# Reading a nanobody interface, one question at a time

The target is a DUF4440 domain-containing protein from Hymenobacter.

Target sequence: MQQQDMAKATACMSKNVRFLVNGEPVMSGRDSVTTYWLKRSFSNTSNLKPTPLQMNSDATMGYGTGYYTYDIKPMANLPKGATGRGSYMIASRKEGAIWQFAYIHLAEDPIKPNK

Starting nanobody: EVQLVESGGGVVQPGGSLRLSCAASGFTFSLYNMYWYRQAAGIERELIASIAYGGFTYYVDSVKGRFTISRDNSENTMYLQMNSLRAEDTGLYYCAKDKRTGLFGSFIGRQKNLVWGQGTLVTVSS

Co-folded model of the target and the binder:
Amino acid sequence: MQQQDMAKATACMSKNVRFLVNGEPVMSGRDSVTTYWLKRSFSNTSNLKPTPLQMNSDATMGYGTGYYTYDIKPMANLPKGATGRGSYMIASRKEGAIWQFAYIHLAEDPIKPNK
Amino acid sequence: EVQLVESGGGVVQPGGSLRLSCAASGFTFSLYNMYWYRQAAGIERELIASIAYGGFTYYVDSVKGRFTISRDNSENTMYLQMNSLRAEDTGLYYCAKDKRTGLFGSFIGRQKNLVWGQGTLVTVSS
């Protein structure tokens, strides 16, 4: 993920977004999620691809579920890089004309080196 | 099997410096978040610093500006440079590894989700 993609992801989040992954304590707030999850997660990765399973919404609230994959670039002791994957459930709320992520829940599988 | 071996502990006077090392094996080091914890006598282990697989660092307030965490993925080794040591820094220092790989892993590292080394003792005394 490049820095411009991080800025877009940040703008999509509610100010009071709640983020939960793999049984970690919930992280609340766009600033915390941006600082500790997005910045930590976006170095050395690329090609994040969601595969939606289900999406539903009404005029003000919605959710989406699905799977995702991503690539990790080659680095020391990982000469062919790696592939990551997991599943998501994201709840969104419409604020004026803009939909924002309100609640993000991820279940990530262990990352495997490529062969 | 996963192994984390700390070294570099010792006895030092207040104001002194030490450099701790954590040699890692049995896993693909470059994919994991890594942590330094310390434990003073009679107290629970406490997080000191963390370094994400991508290099992002975090420090608790009591060590900011004095300690520096780093990693060398080609040597499978994590380091903690400790400067301006104080008596309250005395304790057993542990290297720890996240059980899961790092893209969405915890930046703080919950203790029940970590794999631990044996620890190296740091004593700061006159």
């Amino acid at each position: 993920m490049q820095q411009q993609d991080m800025a877009k992801a940040t703008a999509c989040m509610s100010k009071n977004v709640r983020f939960l992954v793999n049984g970690e304590p919930v992280m609340s707030g766009r600033d915390s999620v941006t600082t500790y999850w997005l910045k930590r997660s976006f170095s050395n990765t690329s090609n994040l691809k969601p595969t939606p399973l289900q999406m539903n919404s009404d005029a003000t609230m919605g959710y989406g579920t699905g799977y995702y994959t991503y690539d990790i670039k080659p680095m020391a002791n990982l000469p062919k890089g790696a592939t990551g994957r997991g599943s998501y459930m994201i709840a969104s709320r419409k604020e004026g004309a803009i939909w924002q992520f309100a609640y993000i829940h991820l279940a990530e599988d262990p990352i495997k080196p490529n062969k | 099997e996963v192994q984390l071996v700390e070294s570099g502990g010792g006895v030092v006077q207040p104001g002194g410096s030490l450099r701790l090392s954590c040699a890692a094996s049995g896993f693909t080091f470059s994919l994991y978040n890594m942590y330094w914890y310390r434990q003073a006598a009679g107290i629970e282990r406490e997080l000191i610093a963390s370094i994400a697989y991508g290099g992002f660092t975090y420090y608790v307030d009591s060590v900011k500006g004095r300690f520096t965490i780093s990693r060398d993925n080609s040597e499978n080794t994590m380091y903690l440079q400790m400067n301006s040591l104080r008596a309250e820094d005395t304790g057993l220092y542990y290297c720890a590894k996240d059980k899961r790989t790092g893209l969405f892993g915890s930046f703080i590292g919950r203790q029940k989700n970590l794999v631990w080394g044996q620890g190296t003792l740091v004593t700061v005394s006159s």

The target's site includes a largely hydrophobic patch (F19, V21, W37, Y68, L106), polar and charged neighbours (N22, E24, R40, E108), and loops carrying M75, L78 and I111. Numbering is sequential along each chain, not an antibody scheme. Residues belong to the nanobody unless labelled as the target's.

All structures and effects on binding are a prediction model's plausible estimates, not measurements.

## The CDR loops around target R40

Q: S30 touches target M75 and hydrogen-bonds to target A76, while A52 and F56 rest against target R40. Suppose we introduce S30->W, A52->D and F56->D. What happens to binding?

A: Predicted binding decreases, and the candidate cannot be placed reliably. Aspartates near an arginine look attractive, but may not repay the lost packing.

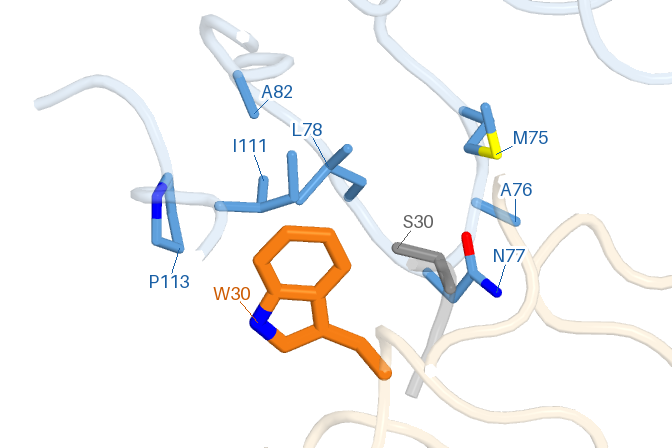
S30->W near target M75 and A76, with the old side chain gray, the new one orange and target residues blue. Dashes in these pictures mark polar contacts in a single prediction; the discussion ignores those that don't recur across predictions.

Q: G105, in CDR3, grazes target W37 and R40. Is G105->S predicted to be the better binder?

A: No, it is predicted comparable, and the start remains the incumbent. The pose is too uncertain to say why.

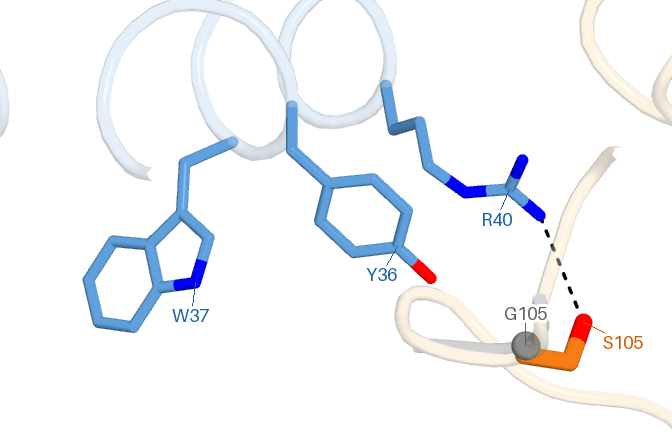
G105->S beside target Y36, W37 and R40.

Q: S30 meets target M75, R100 hydrogen-bonds to target N22's backbone, and F104 sits in the hydrophobic patch. How do S30->W, R100->Y and F104->V change binding?

A: They erode predicted binding, leaving no dependable pose. Valine may be too small for the patch, though this candidate does not isolate it.

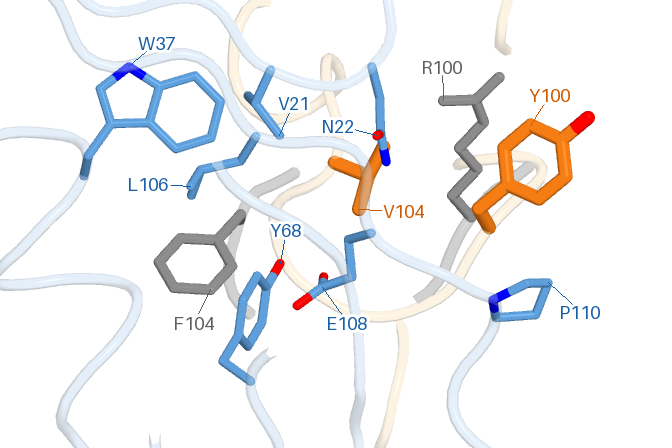
F104->V and R100->Y, overlaid on the earlier pose, near target V21, N22 and W37.

Q: F104 and G105 both meet target W37, and R110 leans on target P25. What happens with F104->H, G105->F and R110->I?

A: Modelled binding decreases. The placement is uncertain, but polar histidine plausibly suits the patch poorly.

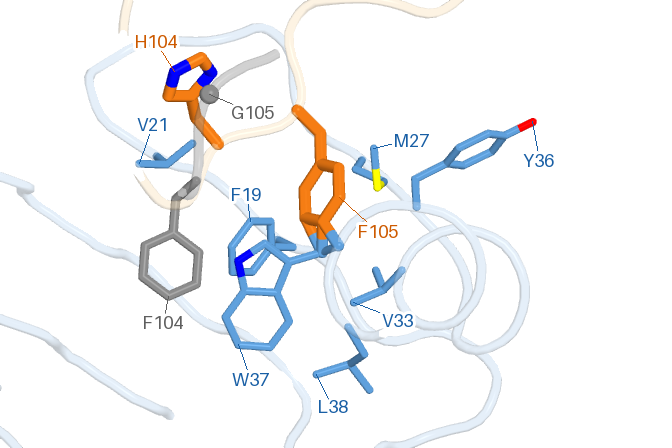
F104->H and G105->F near target F19, V21, Y36 and W37.

Q: N33 hydrogen-bonds to target R40, F56 lies against it, and F107 contacts target M27 and Y36. Do N33->W, F56->H and F107->L make a better binder?

A: No, it is predicted worse. Without a trustworthy pose, the blame cannot be apportioned.

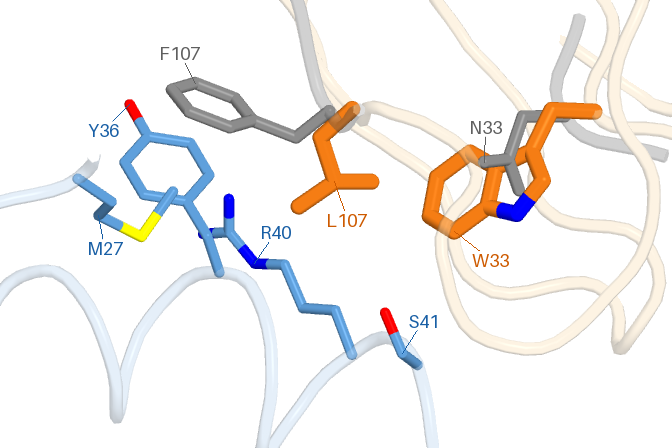
F107->L and N33->W with target M27, Y36 and R40.

Q: N33 and R100 hydrogen-bond to target R40 and N22 respectively, while I108 has no steady partner. How do N33->Y, R100->A and I108->E change binding?

A: They weaken it in the prediction. Lost hydrogen bonds could be responsible, but no clear pose emerges.

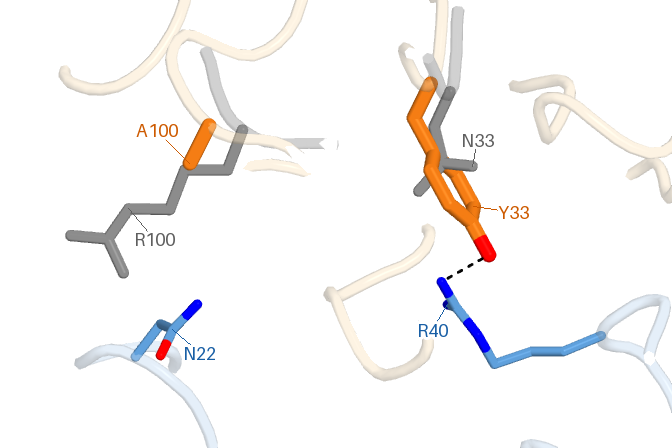
N33->Y and R100->A near target N22 and R40.

## Glycines and their neighbours in CDR2 and CDR3

Q: Y35 makes no steady contact, T101 hydrogen-bonds to target I111's backbone, and G105 brushes target W37 and R40. What follows from Y35->R, T101->S and G105->Y?

A: Predicted binding increases, and this candidate becomes the incumbent. R35 has no steady partner, S101 keeps threonine's contacts, and Y105 lies against target R40, which N33 and F56 release. The ring's added surface may help, though credit cannot be separated.

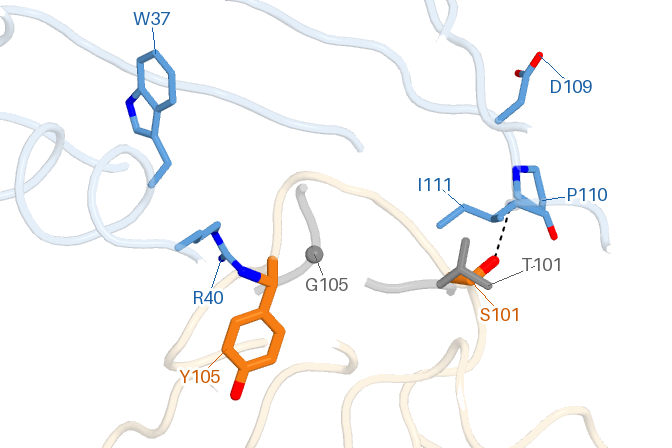
T101->S and G105->Y with target W37, R40 and I111.

Q: G54, in CDR2, lightly touches target S41 and N44. Is G54->I the better binder?

A: No, it is predicted worse, with no settled pose. A branched side chain may crowd the target, or the loop may need glycine's flexibility.

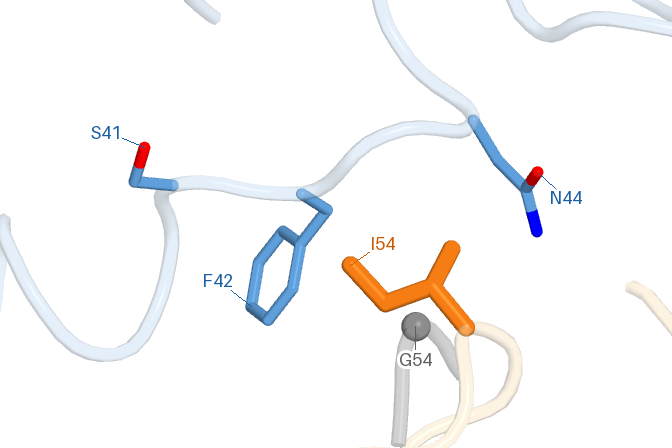
G54->I beside target S41, F42 and N44.

Q: I108, in CDR3, lacks a steady partner. How does I108->F change binding?

A: It leaves predicted binding about as is and is not kept. The ring only skims target Y36, probably burying little surface.

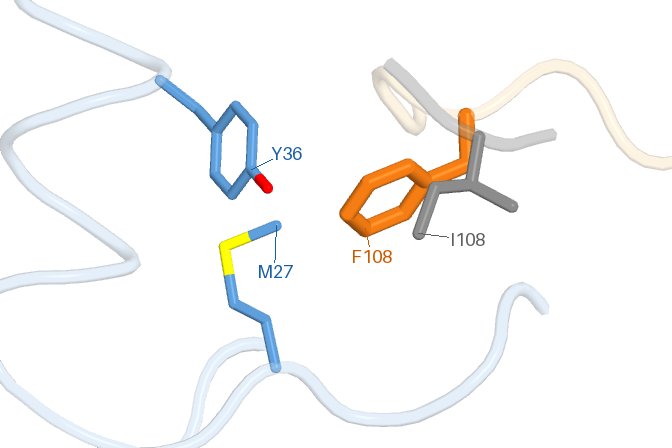
I108->F near target M27 and Y36.

Q: Y105 rests on target R40. Suppose we introduce Y105->M. What happens?

A: Computed binding stays put, and tyrosine remains. Methionine touches target N22 and makes backbone hydrogen bonds to target Y36 and R40, while S30 loses its bond to target A76. An aromatic ring seems dispensable here.

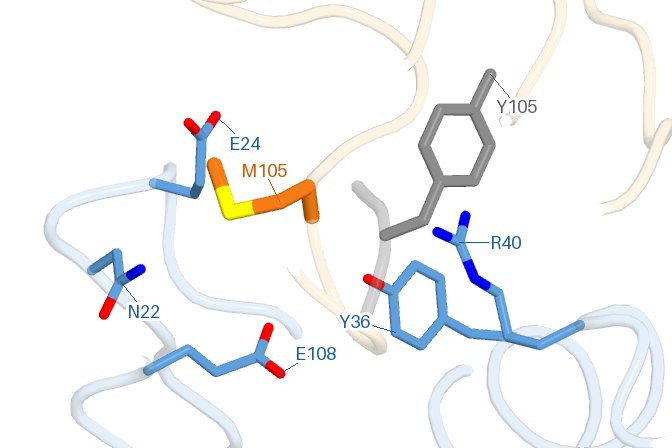
Y105->M among target N22, Y36 and R40.

Q: G102 just reaches target Y70, E108 and I111. Is G102->R the better binder?

A: Yes, it is predicted better and becomes the incumbent. Arginine lies against target N22. Elsewhere, T28 meets target P113, F56 regains target R40, and S101 trades packing for a backbone hydrogen bond with target I111. The benefit may come from this wider resettling.

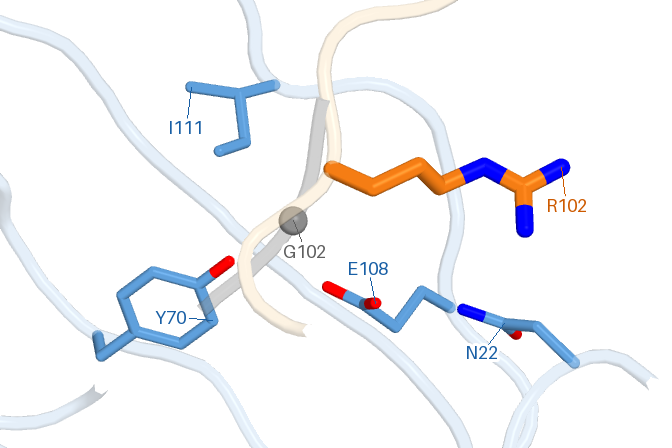
G102->R with target N22, Y70, E108 and I111.

## CDR3 at the hydrophobic patch

Q: R100 now grazes target P110, F104 fills the patch, and Y105 brushes target Y36 and W37. How do R100->Y, F104->Y and Y105->L change binding?

A: They erode predicted binding severely, and no reliable pose remains. Burying a hydroxyl at position 104 is one possible cost.

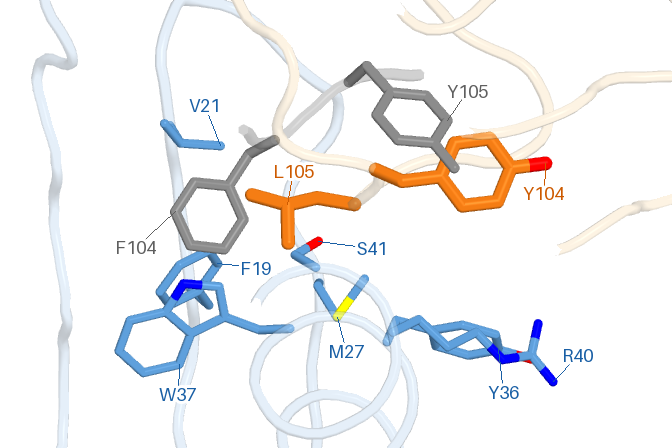
F104->Y and Y105->L near target F19, V21, W37 and R40.

Q: F104 contacts target F19, V21, W37, S41, L106 and E108. What happens with F104->M alone?

A: Predicted binding falls sharply. Methionine keeps the backbone bond to target E108 and reaches target Y36 and F42, but loses target S41 and L106. Being hydrophobic is apparently insufficient: a flat, rigid ring probably fits better than a flexible chain.

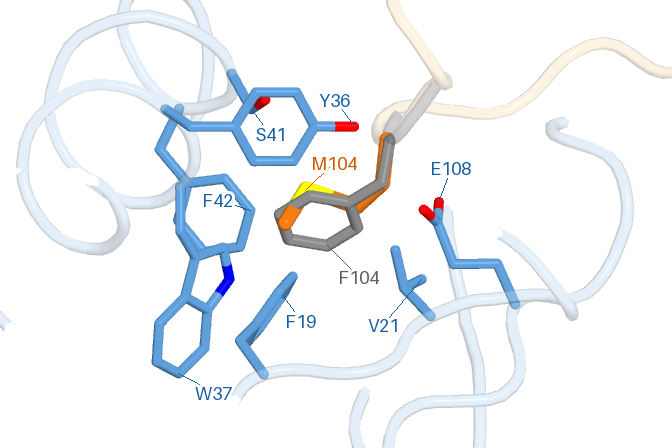
F104->M among target F19, V21, W37 and F42.

Q: L103 nestles against target S41 and Y70, its backbone bonded to target E108. Is L103->T the better binder?

A: No, it is predicted far worse and cannot be placed with confidence. Shorter, polar threonine likely fails to replace leucine's packing.

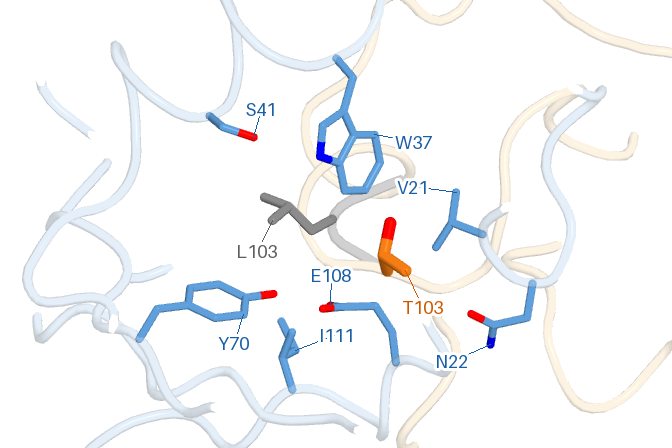
L103->T near target S41, Y70 and E108.

## The target's loops and polar rim

Q: S30 skims the target's M75 loop, Y53 contacts target I72, and F107 meets target Y36 and R40. How do S30->D, Y53->T and F107->T change binding?

A: They erode modelled binding. D30 gains hydrogen bonds to target A76 and N77, but T53 loses steady contact and T107 retains only target Y36. Losing two aromatic rings may outweigh new bonds that must compete with water.

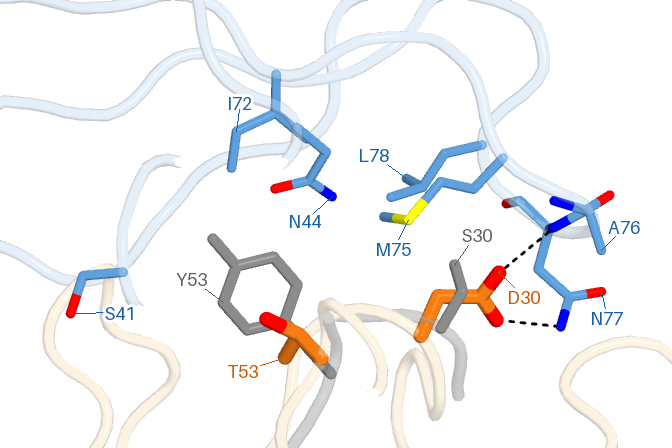
S30->D and Y53->T with target I72, M75, A76 and N77.

Q: S30 skims that same loop, R102 lies against target N22, and Y105 grazes target Y36 and W37. What happens with S30->A, R102->G and Y105->R?

A: Predicted binding increases, giving a new incumbent. A30 rests on target M75, and G102 makes only light contacts. R105 hydrogen-bonds to target N22 and forms salt bridges with target E24 and E108, while A52 and Y53 gain contact with target F42. Arginine may be better placed at 105 than at 102, though no candidate isolates it.

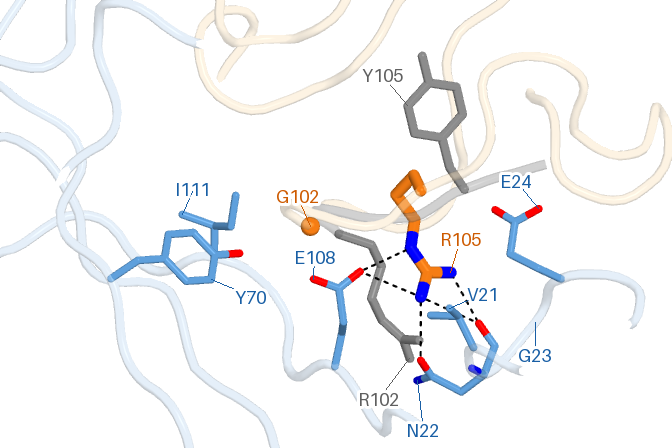
Y105->R and R102->G with target N22, E24 and E108.

## The whole interface

This last incumbent is the best overall, predicted to bind far better than the start. It carries S30->A, Y35->R, T101->S and G105->R.

Final nanobody: EVQLVESGGGVVQPGGSLRLSCAASGFTFALYNMRWYRQAAGIERELIASIAYGGFTYYVDSVKGRFTISRDNSENTMYLQMNSLRAEDTGLYYCAKDKRSGLFRSFIGRQKNLVWGQGTLVTVSS

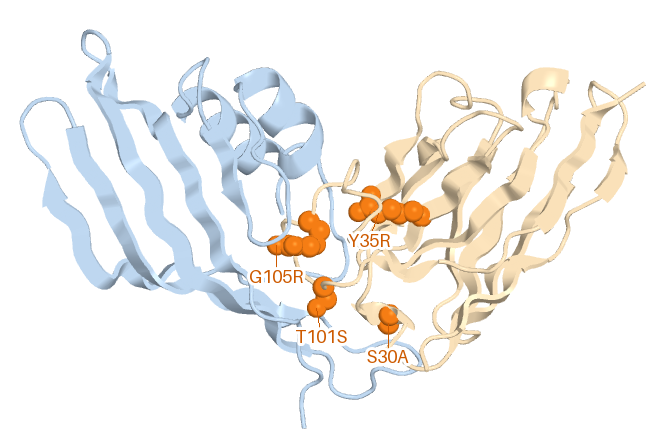
The final complex, with the target pale blue, the binder pale orange and side chains that differ from the start as orange spheres.

The predictions favor a hydrophobic CDR3 anchor: leucine at 103 against target F42, L48 and Y70, and phenylalanine at 104 against target V21, Y68 and L106. Single mutations support both choices. On less direct evidence, they favor arginine at 105 beside the target's glutamates, a small hydroxyl side chain at 101 for target I111, a small residue at 30, and aromatics at 53, 56 and 107.

They disfavor threonine at 103, even a hydrophobic substitute such as methionine at 104, and isoleucine's bulk at 54. Avoid giving up aromatic packing in the expectation that extra hydrogen bonds will make up for it.